Engineer: The target is a DUF4237 domain-containing protein from Chondromyces: MIQLVASNTQSEGDWNSDMWGAVSLWPGDKVYCGRPGRGIYFTNAETIRNFATSPQDLWEALQVPSHAQHGYRMELEEYMVLYPVSVPAGRCRNNGDYGGGGGFQYMIKDVDQLLTPTGRVLNLGRGAHLEV

The starting nanobody, numbered sequentially along its chain, is: QVQLVESGGGLVQAGGSLRLSCAASGSISSIIYMGWYRQAPGKERELVAAIWTDIPFTYYADSVKGRFTISRDNAKNTVYLQMNSLKPEDTAVYYCAAKLSGSSATYWGQGTQVTVSS

A model of the two together, with the target as the first chain:
């Protein structure tokens, strides 16, 4: 299963976890993950609006390298938060090799307990026509 | 365990109204949220509206805001969806759902058909 951050931990140790703070999520908040292959890393609507002009632009903002066999994920699945929860989150740094960063990431481990899918799937191939 | 029984679906003309009901029974004290989903043929099941037990918060999908109202009668353990100004695109099977504290499982009702004619 391919995860957003699997490759981001290689070059400077675990740099994403070093930059993460605690961020509150509230019932009704929406978060997004790549599809197929749901992991534990999610982004928000602001990141999508700012960076999803192409799949490459979004994933580079989130510091996710292209997978050698699968390329970049082309879809995002929308989830809604069900509980007040504090999770690790923060902006991705520019590390040069994975793009400019600037996207916002959450780490949410208990997905089936804390979130519910809304039924929306966002197609990153839509580029500037993508609605969030 | 929780059981959900829906009612109130039917056929209605565009511009009309329907009220759906979802009665909950069983381990209802653990319910943290109840919601209505809908699914039209060939589409993903979509969250339409939801209401939380312990906070004064409701959710509505953008497509139904201002037209649909979710409410709860705690004495009857029943959640309602008042659907006004109905449009043909609201046609779907509507499912009641509940989530319990500490559980990864979602509980579903049997579904009730809503059909909105032009």

Analyst: All structures and binding effects here are computed rather than measured, and may be mistaken.

Engineer: Can you tell me whether D54V improves or worsens binding to the target?

Analyst: It greatly improves predicted binding, so this becomes the working design. Neither Asp54 nor Val54, in the binder's CDR2, keeps a steady hold on the target, so contacts don't explain the gain. Removing a charge may suit the loop or its surroundings.

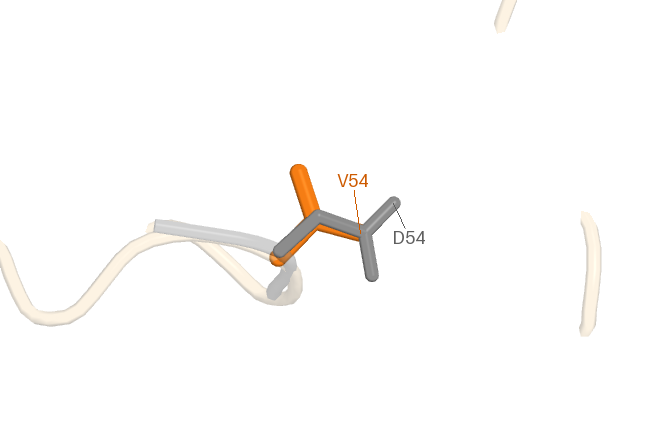
D54V, with the old side chain gray and the new one orange; target residues, blue in these close-ups, are too distant to appear. Only one of the repeated predictions is pictured each time, with dashes for its possible hydrogen bonds; the text counts only contacts that most of the models share.

Engineer: Say what I32W does to the interaction with the target.

Analyst: It tightens the modelled interaction and is carried forward. In CDR1, Ile32 packs against the target's Tyr83. Trp32 keeps that contact, reaches Pro84 and hydrogen-bonds to the backbone of Leu82. Its broad ring and NH donor probably suit this target loop. The binder's Ser104 also gains contact with the target's Gln113.

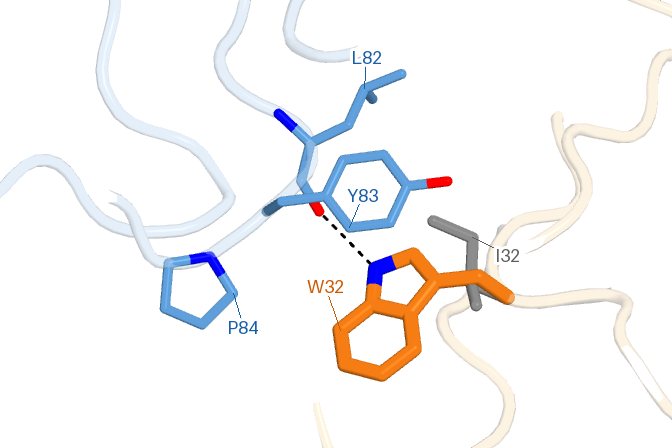
I32W beside target Leu82, Tyr83 and Pro84.

Engineer: What's the verdict on K99R?

Analyst: Unfavourable, with weaker predicted binding, so Lys99 stays. This CDR3 lysine lies against the target's Leu82 and hydrogen-bonds to the backbone of Asp112. Arginine keeps both and adds backbone bonds to Gln113 and Leu115. Elsewhere, the binder's Tyr33 gains target Met80, while its Phe57 loses target Gly28. The bulkier group may shift the fit enough to outweigh the extra bonds.

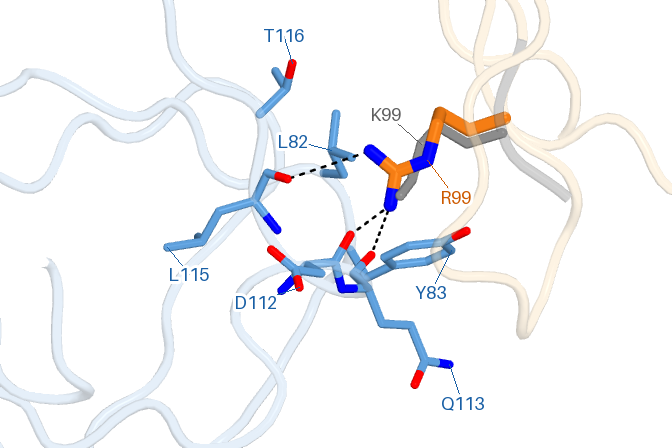
K99R with target Leu82, Asp112, Gln113 and Leu115.

Engineer: Say whether W32L+Y59E+G102D+S104M raises binding.

Analyst: It doesn't; predicted binding drops sharply, with no reliable docked position. The mutations replace Trp32, the binder's Tyr59 against target Lys30 and Met80, and two CDR3 residues near Gln113. Two aromatics go and two negative charges arrive, but no single mutation can be blamed here.

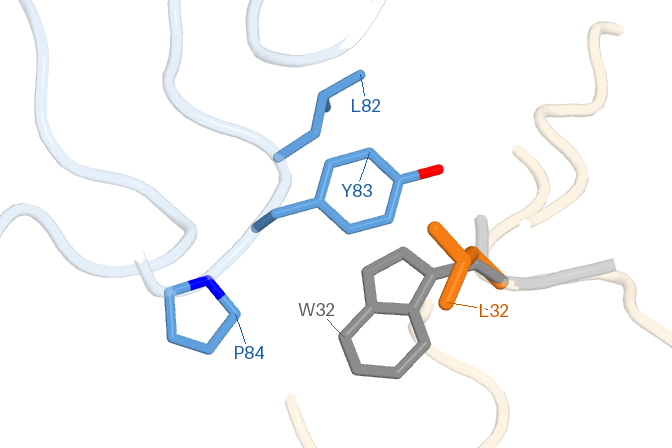
W32L overlaid on the earlier pose, near target Leu82, Tyr83 and Pro84.

Engineer: Compare the S101A variant with the working design: which binds more tightly?

Analyst: Neither; they look equivalent in the predictions, and the working design stands. Ser101 in CDR3 only grazes the target's Tyr83, and alanine makes no lasting contact, so the hydroxyl seems dispensable.

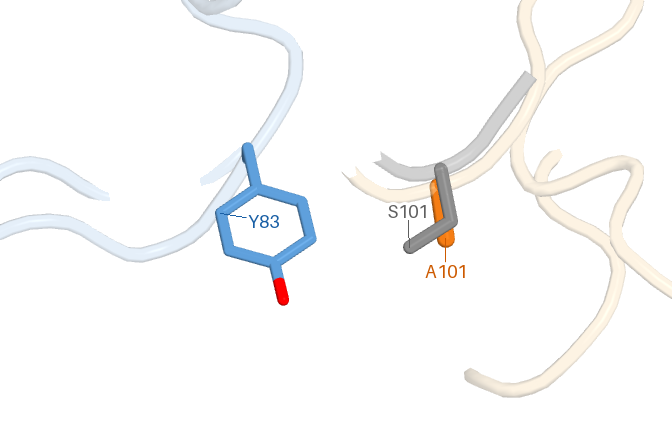
S101A near target Tyr83.

Engineer: Does Y33G improve or worsen binding?

Analyst: It worsens predicted binding severely, leaving no trustworthy pose. Tyr33 in CDR1 rests against the target's Leu82. Glycine removes the ring that covers this hydrophobic side chain and may also make the loop more flexible.

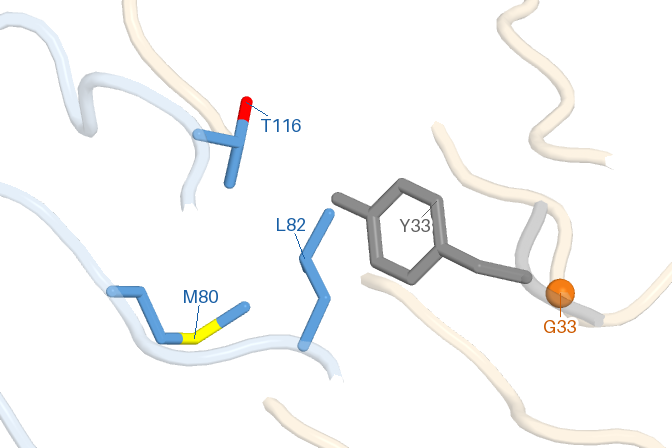
Y33G overlaid on the earlier pose, with target Met80, Leu82 and Thr116.

Engineer: Say what L100R does to the interaction.

Analyst: Nothing notable; the modelled interaction holds, and the mutation isn't kept. Neither leucine nor arginine at this CDR3 position steadily touches the target. The binder's Ser104 loses its packing against target Asp112 and Gln113, which suggests those contacts contribute little.

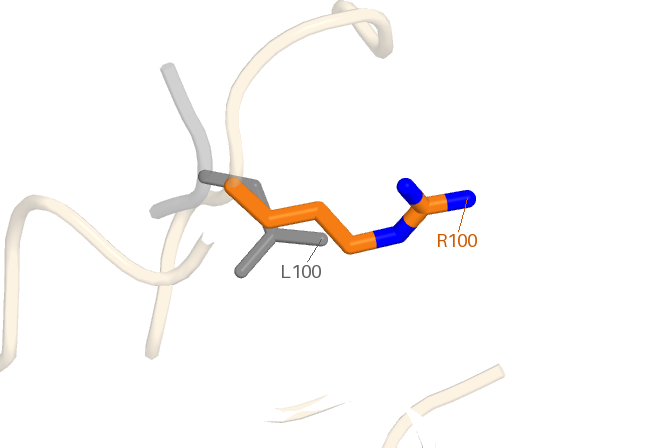
L100R, with no target residue near enough to draw.

Engineer: What's the verdict on W32N?

Analyst: Very unfavourable in the prediction, with no convincing bound arrangement. Asparagine can donate a hydrogen bond, as Trp32 does to the target's Leu82, but it is short and polar. It probably cannot replace the nonpolar surface against Tyr83 and Pro84.

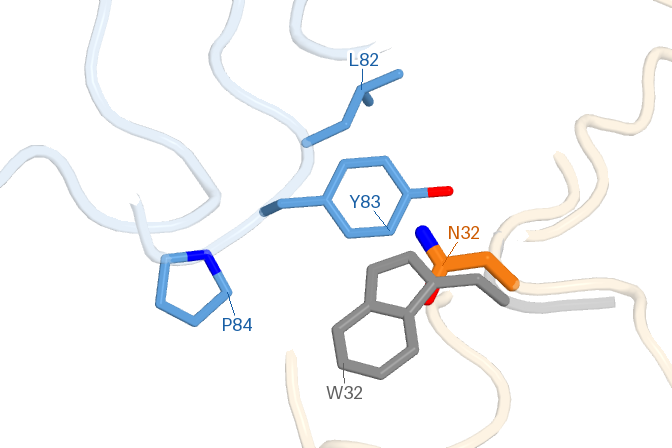
W32N beside target Leu82, Tyr83 and Pro84.

Engineer: Say whether W32M+W52Y+Y59L+L100M raises binding.

Analyst: It doesn't; computed binding is far lower and the docking becomes uncertain. Besides Trp32 and Tyr59, this replaces Trp52 in CDR2, which packs against the target's Pro27, Met80 and Leu82 and hydrogen-bonds to the Leu82 backbone. Leu100 has no stable contact to lose. Shrinking three contacting aromatics may cost too much packing, though their effects can't be separated.

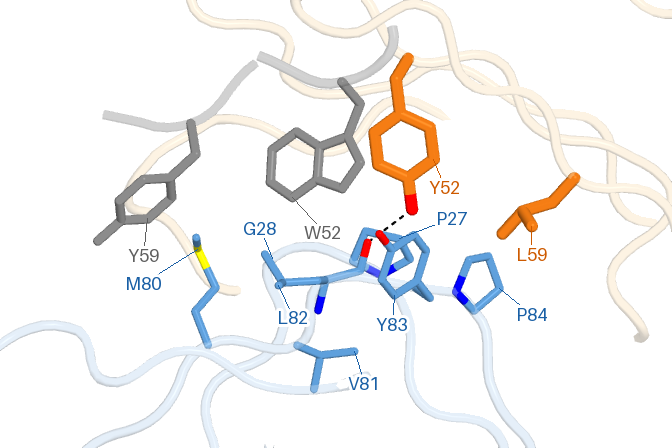
W52Y and Y59L with target Pro27, Met80, Leu82 and their neighbours.

Engineer: Which binds more tightly, the variant with W32L alone or the working design?

Analyst: The working design, by a wide predicted margin; the variant finds no dependable pose. This mutation could therefore account for the earlier combined loss that included it. Leucine lacks tryptophan's reach and its donor for the target's Leu82 backbone. Yet the original isoleucine does dock, so shape probably matters as well as size.

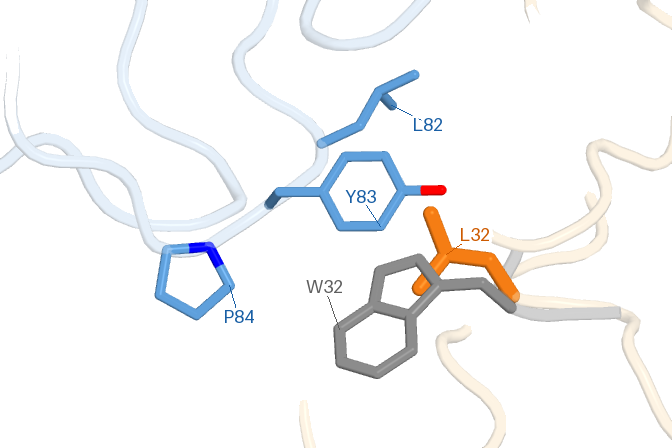
W32L beside target Leu82, Tyr83 and Pro84.

Engineer: Can you tell me whether Y33K improves or worsens binding?

Analyst: It worsens it greatly in the model, and the binder has no clear placement. Lysine is long, but a flexible chain with a charged tip is probably a poor substitute for a flat ring against the target's Leu82.

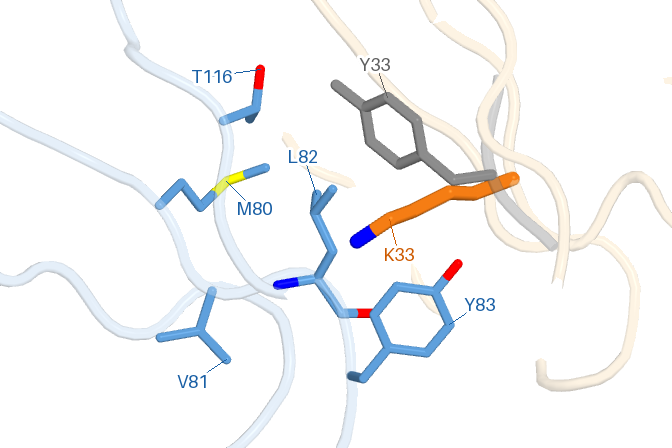
Y33K overlaid on the earlier pose, around target Met80, Leu82 and Tyr83.

Engineer: Say what Y33D does to the interaction.

Analyst: It loosens the predicted interaction drastically, again without a credible pose. Aspartate brings a short, charged side chain to the target's Leu82. With glycine and both charges faring badly, the likeliest common cause is the loss of tyrosine's packing.

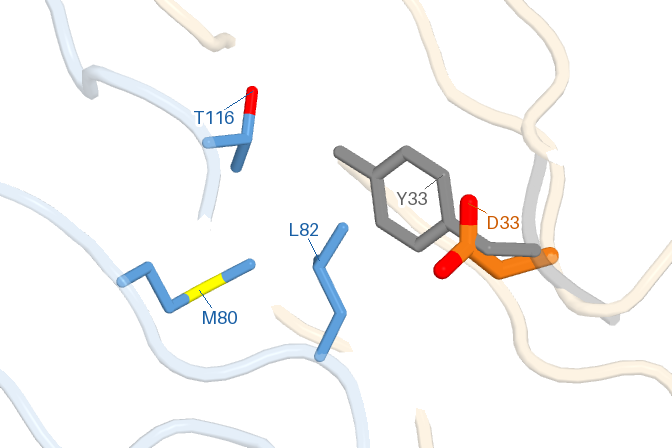
Y33D overlaid on the earlier pose, with target Met80, Leu82 and Thr116.

Engineer: What's the verdict on I28T+W52T+L100M+S101A?

Analyst: Favourable: predicted binding improves, and all four enter the working design. Thr28 in CDR1, Met100 and Ala101 have no steady target contacts. Thr52 merely brushes the target's Leu82, giving up tryptophan's packing and hydrogen bond.

Its CDR2 neighbours rearrange: Ile55 moves from target Pro27 to Tyr83 and Pro84, and Phe57 gains Met80. Meanwhile the binder's Tyr59 loses target Lys30, and its Ser104 loses packing on Asp112. The smaller residue at 52 may let the loop settle differently, but no mutation earns the credit individually, and S101A alone looks neutral.

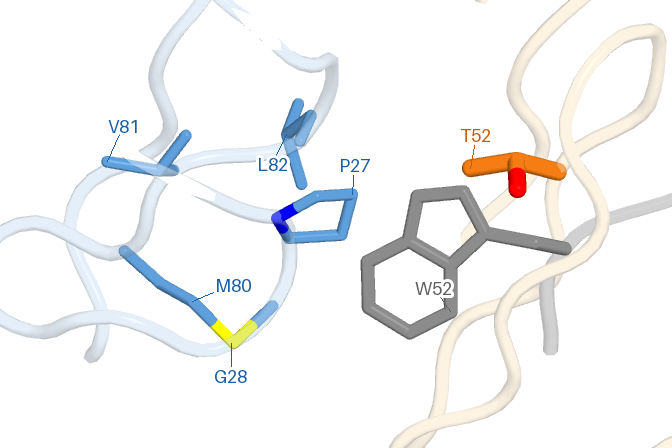
W52T with target Pro27, Gly28, Met80, Val81 and Leu82.

Engineer: Say whether F57L raises binding.

Analyst: It doesn't; it lowers predicted binding steeply, and no pose is well supported. The binder's Phe57 spans the target's Pro27, Gly28 and Met80. Leucine is also hydrophobic, but probably lacks the flat breadth to cover that patch, especially with Trp52 gone.

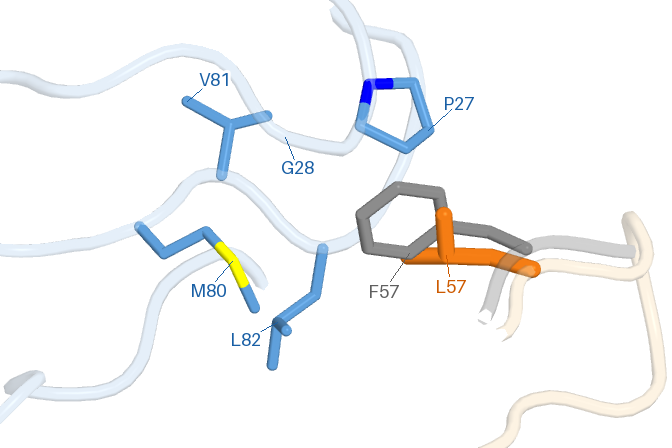
F57L with target Pro27, Gly28 and Met80 among the nearby residues.

Engineer: Compare W32D+T52Q+Y59F+K99V with the working design: which binds more tightly?

Analyst: The working design is predicted to, by far; the variant has no reliable placement. Trp32 now packs against the target's Ile2, Leu82 and Tyr83, an unpromising setting for aspartate. Valine cannot make Lys99's side-chain hydrogen bond to the target's Asp112 backbone. Either could matter, but the changes at 52 and 59 prevent assigning a cause.

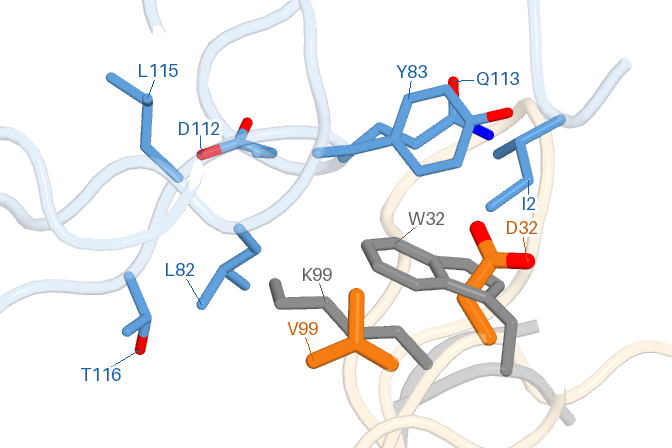
K99V and W32D overlaid on the earlier pose, near target Ile2, Leu82, Tyr83 and Asp112.

Engineer: Does Y59F by itself improve or worsen binding?

Analyst: It worsens predicted binding, so tyrosine stays. Both rings pack against the target's Met80, and the binder's Val54 even gains contact with target Tyr83. The hydroxyl is the only chemical difference, but the contacts don't show why it helps.

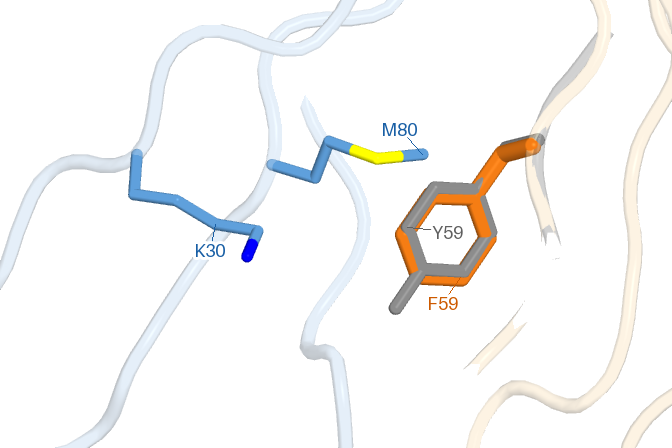
Y59F beside target Lys30 and Met80.

Engineer: Say what T52E does to the interaction.

Analyst: It loosens the computed interaction greatly, leaving the docking unresolved. Thr52 only skims the target's Leu82. Since the much larger tryptophan fits here in earlier designs, size alone is an unlikely explanation. A negative charge beside that hydrophobic surface is the more plausible cost.

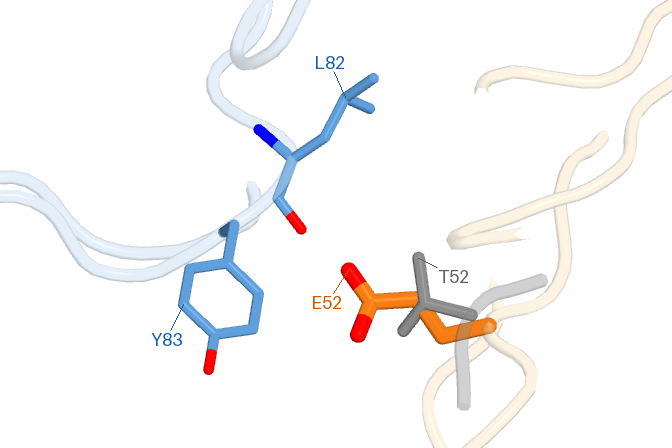
T52E overlaid on the earlier pose, near target Leu82 and Tyr83.

Engineer: What's the verdict on S104T?

Analyst: Neutral. Predicted binding is about unchanged, and serine stays. Ser104 in CDR3 lightly touches the target's Asp112 and Gln113, while threonine lightly touches Val5 and Asp112. The extra methyl group seems to find little to grip.

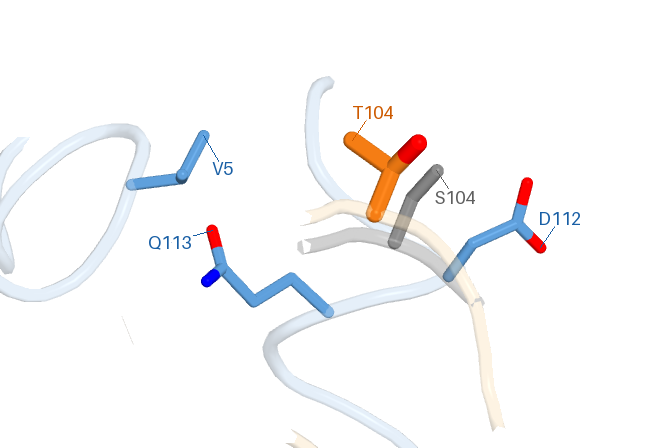
S104T with target Val5, Asp112 and Gln113.

Engineer: Which design comes out best overall?

Analyst: The one carrying I28T+I32W+W52T+D54V+L100M+S101A. It has a confidently modelled interface and is predicted to bind far better than the starting nanobody.

Its sequence is: QVQLVESGGGLVQAGGSLRLSCAASGSTSSIWYMGWYRQAPGKERELVAAITTVIPFTYYADSVKGRFTISRDNAKNTVYLQMNSLKPEDTAVYYCAAKMAGSSATYWGQGTQVTVSS

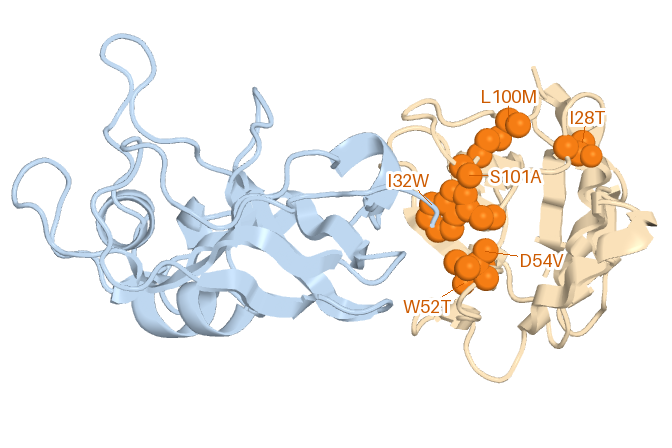
The final complex, with the target pale blue, the binder pale orange and the side chains changed from the start as orange spheres.

Engineer: What does this target want from a binder?

Analyst: The predictions favour aromatic and nonpolar cover over the target's stretch from Met80 to Pro84. On the binder, that means Trp32 against Leu82 and Tyr83, Tyr33 against Leu82, and Ile55 against Tyr83 and Pro84. It also means Phe57 across Pro27, Gly28 and Met80, and Tyr59, hydroxyl included, against Met80. In CDR3, lysine is preferred to arginine at 99, where it bonds to the target's Asp112 backbone.

The framework contributes too, though these positions are never varied. Its Tyr37 hydrogen-bonds to target Thr116. Its Leu47 packs against Met80 and Thr118 and pairs backbones with Thr118, while its Glu44 forms a salt bridge with Arg35 and touches Val121.

The predictions favour valine over aspartate at binder position 54 and accept threonine at 52, while 100, 101 and 104 tolerate the substitutions tried. They argue against giving up the rings at 32, 33 and 57, or placing charge at 33 or an acid at 52. Extra hydrogen bonds alone don't ensure better predicted binding.